# Fitting a Helical Minibinder to an Archaeal DUF3303 Protein

A tryptophan on one of the target's strands marked this site, lying against a phenylalanine and a methionine of a 77-residue minibinder. The target was a DUF3303 domain-containing protein from a Methanomassiliicoccales archaeon. All structures and binding effects described here were computed, and none was measured.

Target sequence: MLFVNTWQLNRNLKPSVIGKVAAELIEKEKLPSKGYETLQWLVCPGGFGVSIIEAESEAIVFDVYSVWANAMPGLFESYNVMPAVEASEAISIAMKD

Starting binder: SEEELEELRRRMRRYARVLRRIIDRLERVRERPGSEEDEEEAEELEEAIMMLLQVIFMMNMAYASLQAKVEREEEAN

Computed backbone of the complex, before any changes:
Amino acid sequence: MLFVNTWQLNRNLKPSVIGKVAAELIEKEKLPSKGYETLQWLVCPGGFGVSIIEAESEAIVFDVYSVWANAMPGLFESYNVMPAVEASEAISIAMKD
Amino acid sequence: SEEELEELRRRMRRYARVLRRIIDRLERVRERPGSEEDEEEAEELEEAIMMLLQVIFMMNMAYASLQAKVEREEEAN
């Protein structure tokens, strides 16, 4: 399944705080994550980002964010996981009727 | 392969150690009186932390993609 995901990092967090969380997650073997393929990963100024992920379920994608959010409450101001289809597939489905 | 997956895990652990060292250095710089040179060093260290975080995120995504490929190949056999 294809997912379009967005996140907004807490704009008040220092890089060192984020870095400590990352190091802790790796040390505790909570990273690396698994079960998905990243097709696009885009970062914007101010800590906003977009990713396009292939995974078998929404739960897998949600877990990617939850590992970080549980390790650091307030790491994300927001994040969204949205199921998606390629436009060609959506057009094909509409034309079957 | 399983060998490639272990190599990626090893690299991520190495980057975590480097990240810890950079953070420790930044904390020591911030404990000193705030000279112009110290502020410039702190900014460089923060930039280095952000760059290393990007590498760690990329390694994490590469691992997940490779693991998914390995698992799919095992199911096809």
């Amino acid at each position: 399944m294809l997912f379009v995901n967005t996140w907004q990092l807490n704009r008040n967090l220092k890089p060192s705080v984020i870095g400590k969380v990352a190091a802790e997650l790796i040390e505790k073997e909570k990273l690396p994550s698994k079960g998905y393929e990243t097709l696009q990963w885009l970062v914007c100024p101010g800590g906003f980002g977009v990713s396009i992920i292939e995974a078998e379920s929404e739960a897998i994608v949600f877990d990617v964010y939850s590992v970080w959010a549980n390790a650091m409450p307030g790491l994300f101001e927001s994040y969204n996981v949205m199921p998606a289809v390629e436009a060609s597939e959506a057009i094909s489905i509409a034309m079957k009727d | 392969s399983e060998e490639e997956l272990e190599e990626l895990r090893r690299r991520m652990r190495r980057y975590a150690r480097v990240l810890r060292r950079i953070i420790d250095r930044l904390e020591r710089v911030r404990e000193r009186p705030g000279s112009e040179e110290d502020e410039e060093e702190a900014e460089e260290l923060e930039e280095a932390i952000m760059m290393l975080l990007q590498v760690i995120f990329m390694m994490n995504m590469a691992y997940a993609s490779l693991q998914a490929k390995v698992e799919r190949e095992e199911e096809a056999n």

That tryptophan was target Trp41. The binder's first helix lay along a target helix, forming salt bridges with its Lys20 and Glu27, while the second ran from target Pro15 past Trp41 to the loop around Tyr36. Each step made substitutions in the incumbent, the best binder so far.

## 1. Met50Leu

Binder Met50, in the second helix, rested against target Pro15. With leucine there, the design came out far behind in the prediction. Leucine still reached Pro15, but binder Phe57 lost target Trp41, so the branched side chain may have shifted the helix.

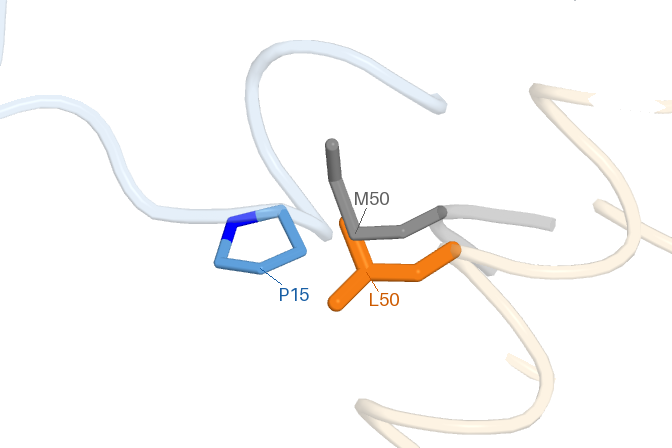
Met50Leu beside target Pro15, with the old side chain gray, the new one orange and the target's residues blue. The close-ups each come from a single predicted structure, whose polar contacts are dashed; only those that persist from model to model count as bonds in the text.

## 2. Glu27Lys, Leu53Ile and Gln67Asp

Binder Glu27 paired with target Lys20, Leu53 covered target Ile18 and Gly19, and Gln67 hydrogen-bonded to the target's Gly35 backbone. The three substitutions scored far below the incumbent, with no reliable bound arrangement. Repulsion between lysines was one plausible cause, though it was not isolated.

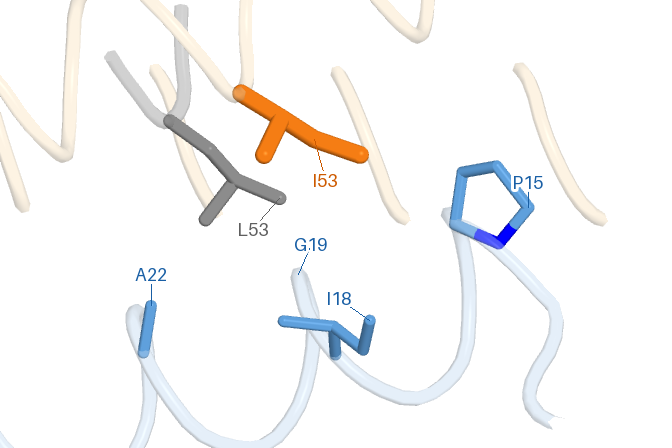
Leu53Ile overlaid on the incumbent's pose, near target Pro15, Ile18, Gly19 and Ala22.

## 3. Met58Ala

Binder Met58, in the second helix, had no consistent partner on the target. Trimming it to alanine was predicted to be deleterious. Alanine had no partner either, so the contacts left the loss unexplained.

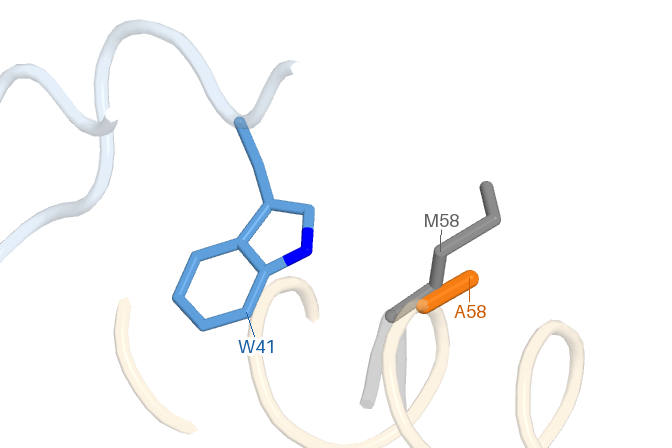
Met58Ala near target Trp41.

## 4. Leu19Glu, Glu46Ile and Ser65Gly

Binder Leu19 lay over target Gly19, Glu46 grazed target Pro15, and Ser65 hydrogen-bonded to the target backbone at Tyr36 and Thr38. Replacing all three brought a large predicted loss, and the binder could not be placed confidently. Burying a charge or loosening the helix with glycine could each have contributed.

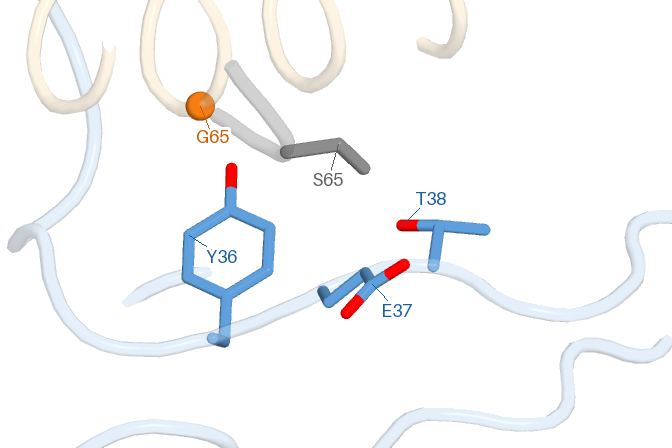
Ser65Gly beside target Tyr36, Glu37 and Thr38.

## 5. Ile49Met, Gln54Arg and Ala64Trp

Along the binder's second helix, Ile49 met target Pro15 and Ser16, Gln54 brushed target Trp41 and Val43, and Ala64 sat against target Lys34 and Tyr36. The variant scored far below the incumbent. Methionine kept the same partners, arginine found no steady one, and tryptophan spread across the target loop. First-helix contacts with target Ser16 and Ala23 disappeared, suggesting that added bulk had displaced the binder.

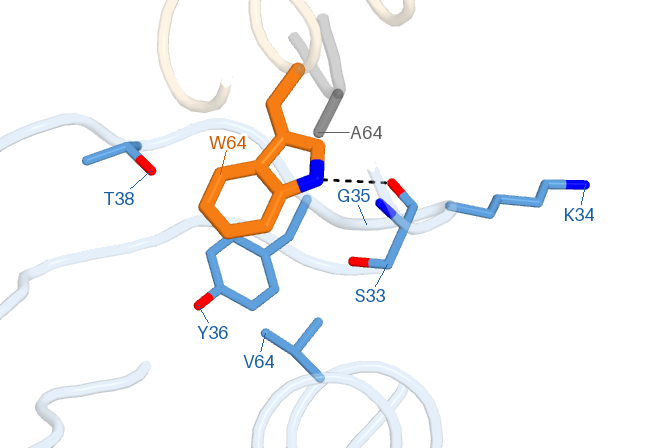
Ala64Trp among target Ser33, Lys34, Gly35, Tyr36, Thr38 and Val64.

## 6. Pro33Gly

Binder Pro33 sat in the loop between the helices, away from the target. Glycine came out ahead in the prediction, and this design became the incumbent. The new residue made no target contact, but binder Glu46 now touched target Lys14 and hydrogen-bonded to the side chain and backbone of Ser16. A more flexible loop may have let the second helix settle differently.

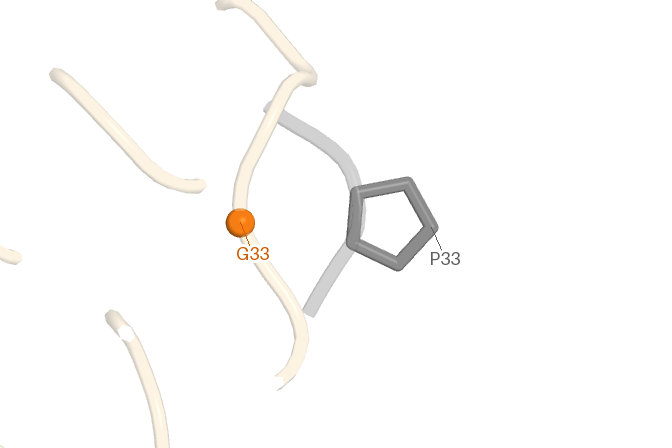
Pro33Gly, with no target residue close enough to be drawn.

## 7. Met58Ala

In the new incumbent, binder Met58 leaned on target Trp41. Alanine gave a predicted loss in this background too. The Trp41 contact vanished, as did the hydrogen bond from binder Asn60 to target Tyr36. Methionine's reach probably helped, although step 3 suggested a role beyond direct contact.

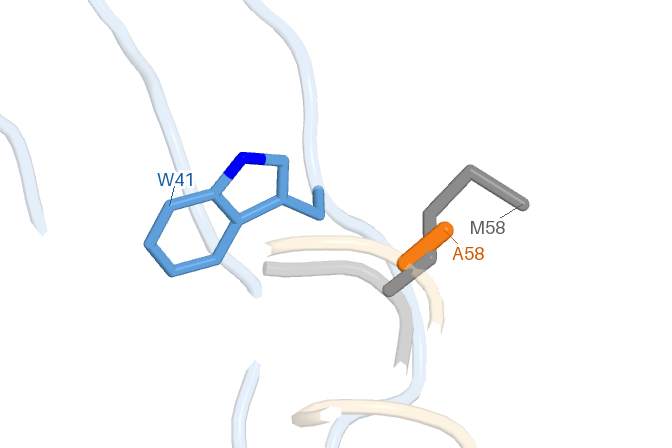
Met58Ala beside target Trp41.

## 8. Ile23Val, Ile56Val and Met61Phe

Binder Ile23 touched target Gly19 and Lys20, Ile56 met target Ile26, and Met61 lay against target Thr38 and Trp41. Together the substitutions were predicted to be strongly deleterious, leaving no convincing complex. All three stayed hydrophobic, so the trouble was probably shape: two side chains shrank while a flexible one became a rigid ring.

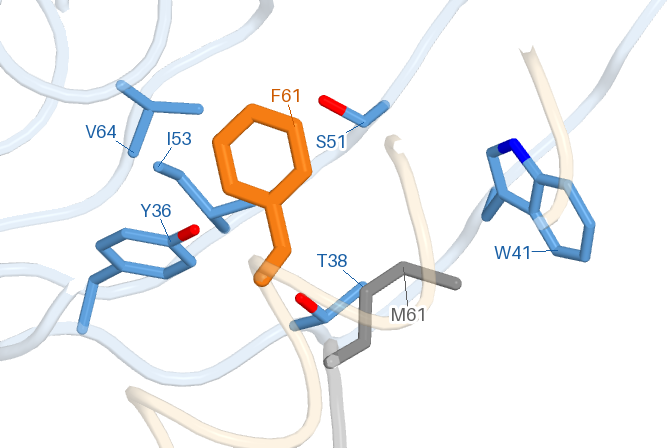
Met61Phe with nearby target residues, including Tyr36, Thr38 and Trp41.

## 9. Glu27Arg, Glu46Val and Asn60Leu

Binder Glu27 formed a salt bridge with target Lys20, Glu46 hydrogen-bonded to target Ser16, and Asn60 did so to target Ser33 and Tyr36. This variant fell far behind in the prediction, and its placement was uncertain. The replacements could not reproduce those polar interactions, which likely mattered, though their separate costs were unknown.

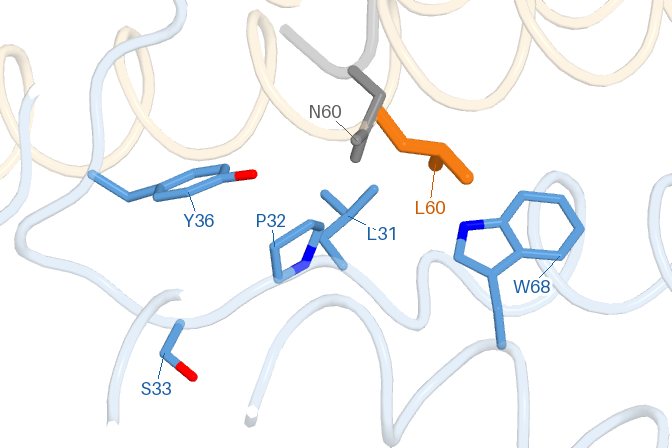
Asn60Leu near target Leu31, Pro32, Ser33, Tyr36 and Trp68.

## 10. Leu53Ile

Binder Leu53, lying over target Ile18 and Gly19, was now changed alone. Isoleucine scored below the incumbent. It kept both partners, but binder Glu46 lost its hold on target Lys14 and Ser16. Branching closer to the backbone may have altered how the helices nested.

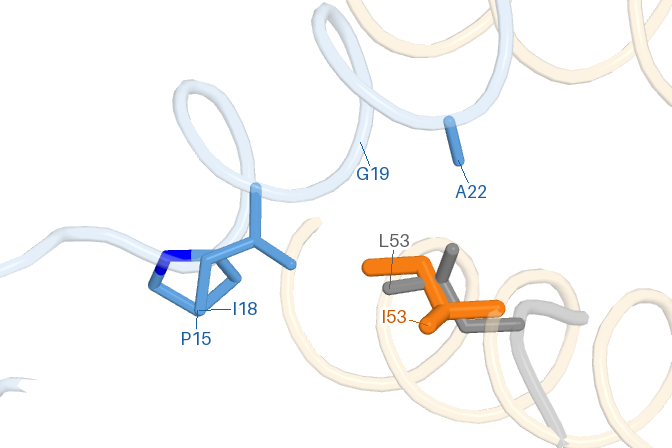
Leu53Ile facing target Pro15, Ile18, Gly19 and Ala22.

## 11. Arg13Ala, Glu27Pro and Arg72Tyr

Binder Arg13 skimmed target Ile26, while Glu27 and Arg72 formed salt bridges with target Lys20 and Glu37, respectively. The predicted loss was large. Alanine still skimmed Ile26, but both bridges were gone. Proline, which lacks a backbone amide hydrogen, may also have disturbed the first helix.

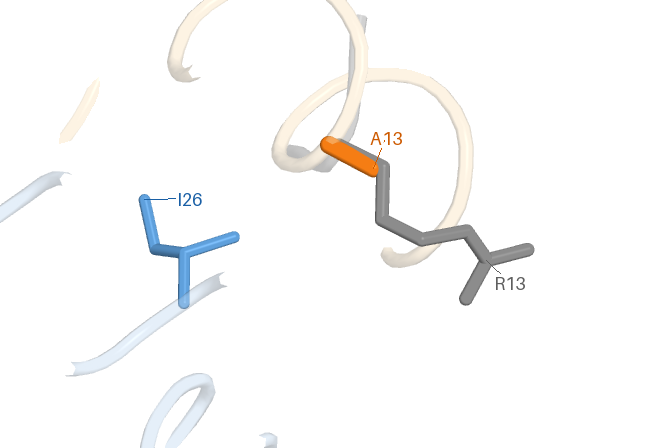
Arg13Ala near target Ile26.

## 12. Leu53Phe

Here an aromatic ring replaced the binder leucine covering target Ile18 and Gly19. The prediction put the variant far behind. Phenylalanine kept Ile18 and reached target Ala22 and Trp68, but it left Gly19, and binder Glu46 lost its hydrogen bonds to target Ser16. Glycine lets a neighboring helix approach closely, and leucine apparently suited that spacing better than either isoleucine or phenylalanine.

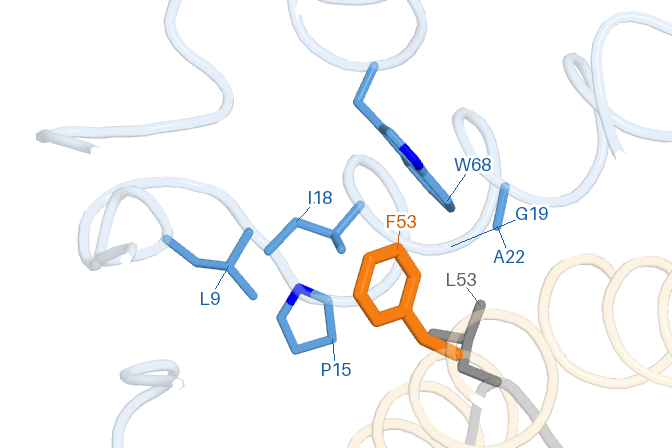
Leu53Phe among target residues including Ile18, Gly19, Ala22 and Trp68.

## 13. Gln54Leu

Binder Gln54 made only glancing contact with target Trp41. Leucine was predicted to be beneficial and was carried forward. Its contact remained marginal, so no new interaction accounted for the gain. A nonpolar, helix-favoring residue may simply have suited the edge of the tryptophan.

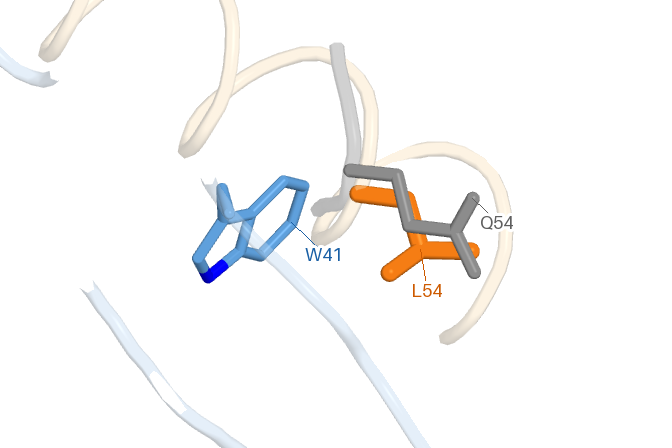
Gln54Leu beside target Trp41.

## 14. Leu54Ser

The binder's new Leu54, at the fringe of target Trp41, next became serine. A large predicted loss followed. Serine still grazed the ring, but binder Glu46 let go of target Lys14 and Ser16. Being small, polar and a poorer helix former, serine plausibly undid what leucine had supplied.

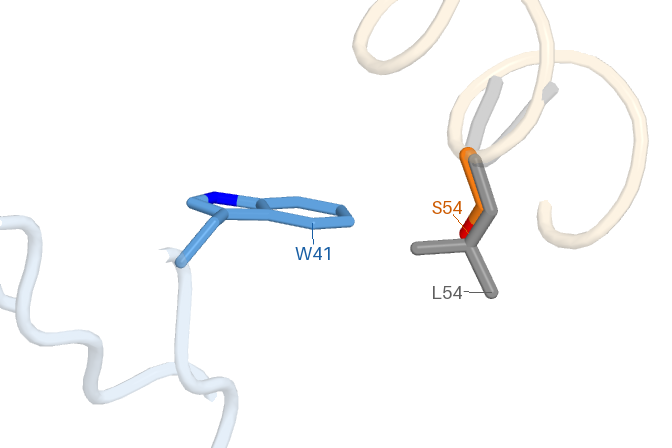
Leu54Ser beside target Trp41.

## 15. Glu46Thr, Leu53Gln and Leu54Val

Binder Glu46 engaged target Lys14 and Ser16, Leu53 covered target Pro15, Ile18 and Gly19, and Leu54 bordered target Trp41. The combination scored far below the incumbent and yielded no dependable binding geometry. Shortening residue 46 and putting a polar amide on a nonpolar patch were both possible causes.

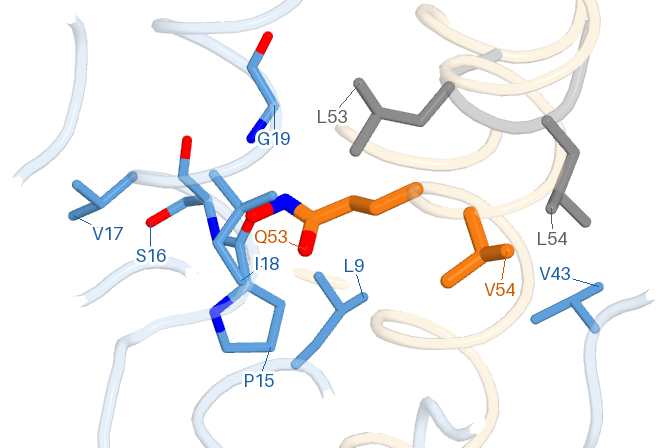
Leu53Gln and Leu54Val near target residues including Pro15, Ile18, Gly19 and Val43.

## 16. Arg9Lys, Tyr63Ile and Ala64Thr

Binder Arg9 and Tyr63 both rested on target Pro32, and Ala64 on target Lys34 and Tyr36. The substitutions produced a predicted gain, and all three were kept. Lysine and isoleucine made no lasting target contact, whereas threonine lay against Tyr36 and hydrogen-bonded to its backbone. Binder Gln67, Ala68 and Glu71 also gained contacts around target Gly35 and Tyr36. A closer fit there may have outweighed leaving Pro32, but no single substitution could be credited.

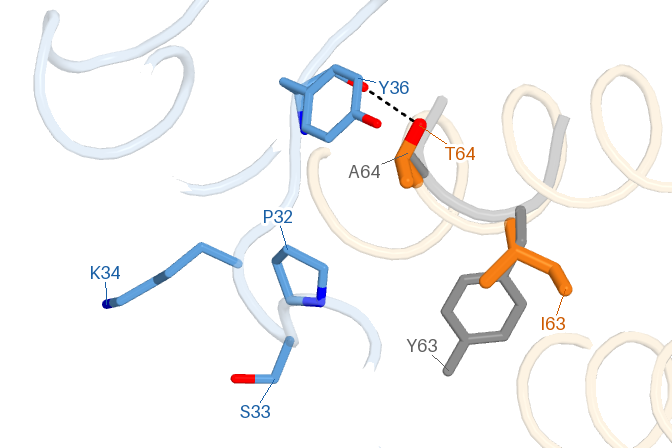
Ala64Thr and Tyr63Ile beside target Pro32, Ser33, Lys34 and Tyr36.

## What the target asked of a binder

The best design came from step 16 and scored far above the start, with a confidently predicted interface. It carried Arg9Lys, Pro33Gly, Gln54Leu, Tyr63Ile and Ala64Thr.

Final binder: SEEELEELKRRMRRYARVLRRIIDRLERVRERGGSEEDEEEAEELEEAIMMLLLVIFMMNMAITSLQAKVEREEEAN

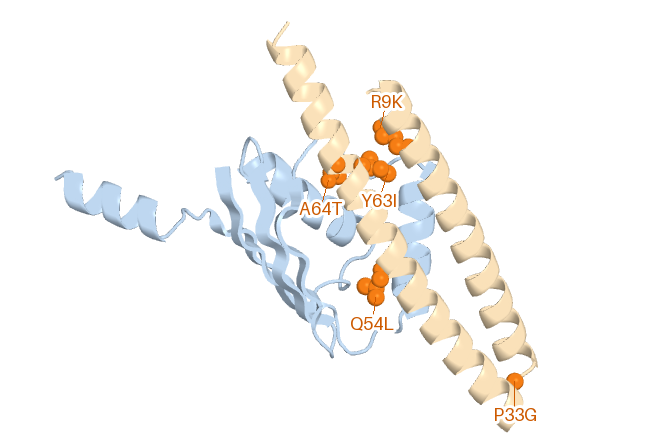
The final complex, with the target pale blue, the binder pale orange and side chains that differ from the start as orange spheres.

The predictions favored a nonpolar center of the proper shape. Binder Leu54, Phe57, Met58 and Met61 gathered around target Trp41, Met50 covered target Pro15, and Leu19, Ile23 and Leu53 closed over target Gly19.

Around that center, the favored design placed polar partners. Binder Arg20 and Glu27 paired with target Glu27 and Lys20, respectively, and binder Glu46 hydrogen-bonded to target Ser16, apparently helped by glycine in the binder's loop. Binder Thr64, Ser65 and Glu71 hydrogen-bonded to the target backbone at Gly35 and Tyr36.

Among single substitutions, the predictions disfavored leucine at binder position 50, isoleucine or phenylalanine at 53, serine at 54 and alanine at 58. Combinations that removed salt bridges or put polar groups into the nonpolar center also fared poorly. Reaching more target residues was not enough: the predictions favored side chains that fitted the center while leaving the surrounding hydrogen bonds intact.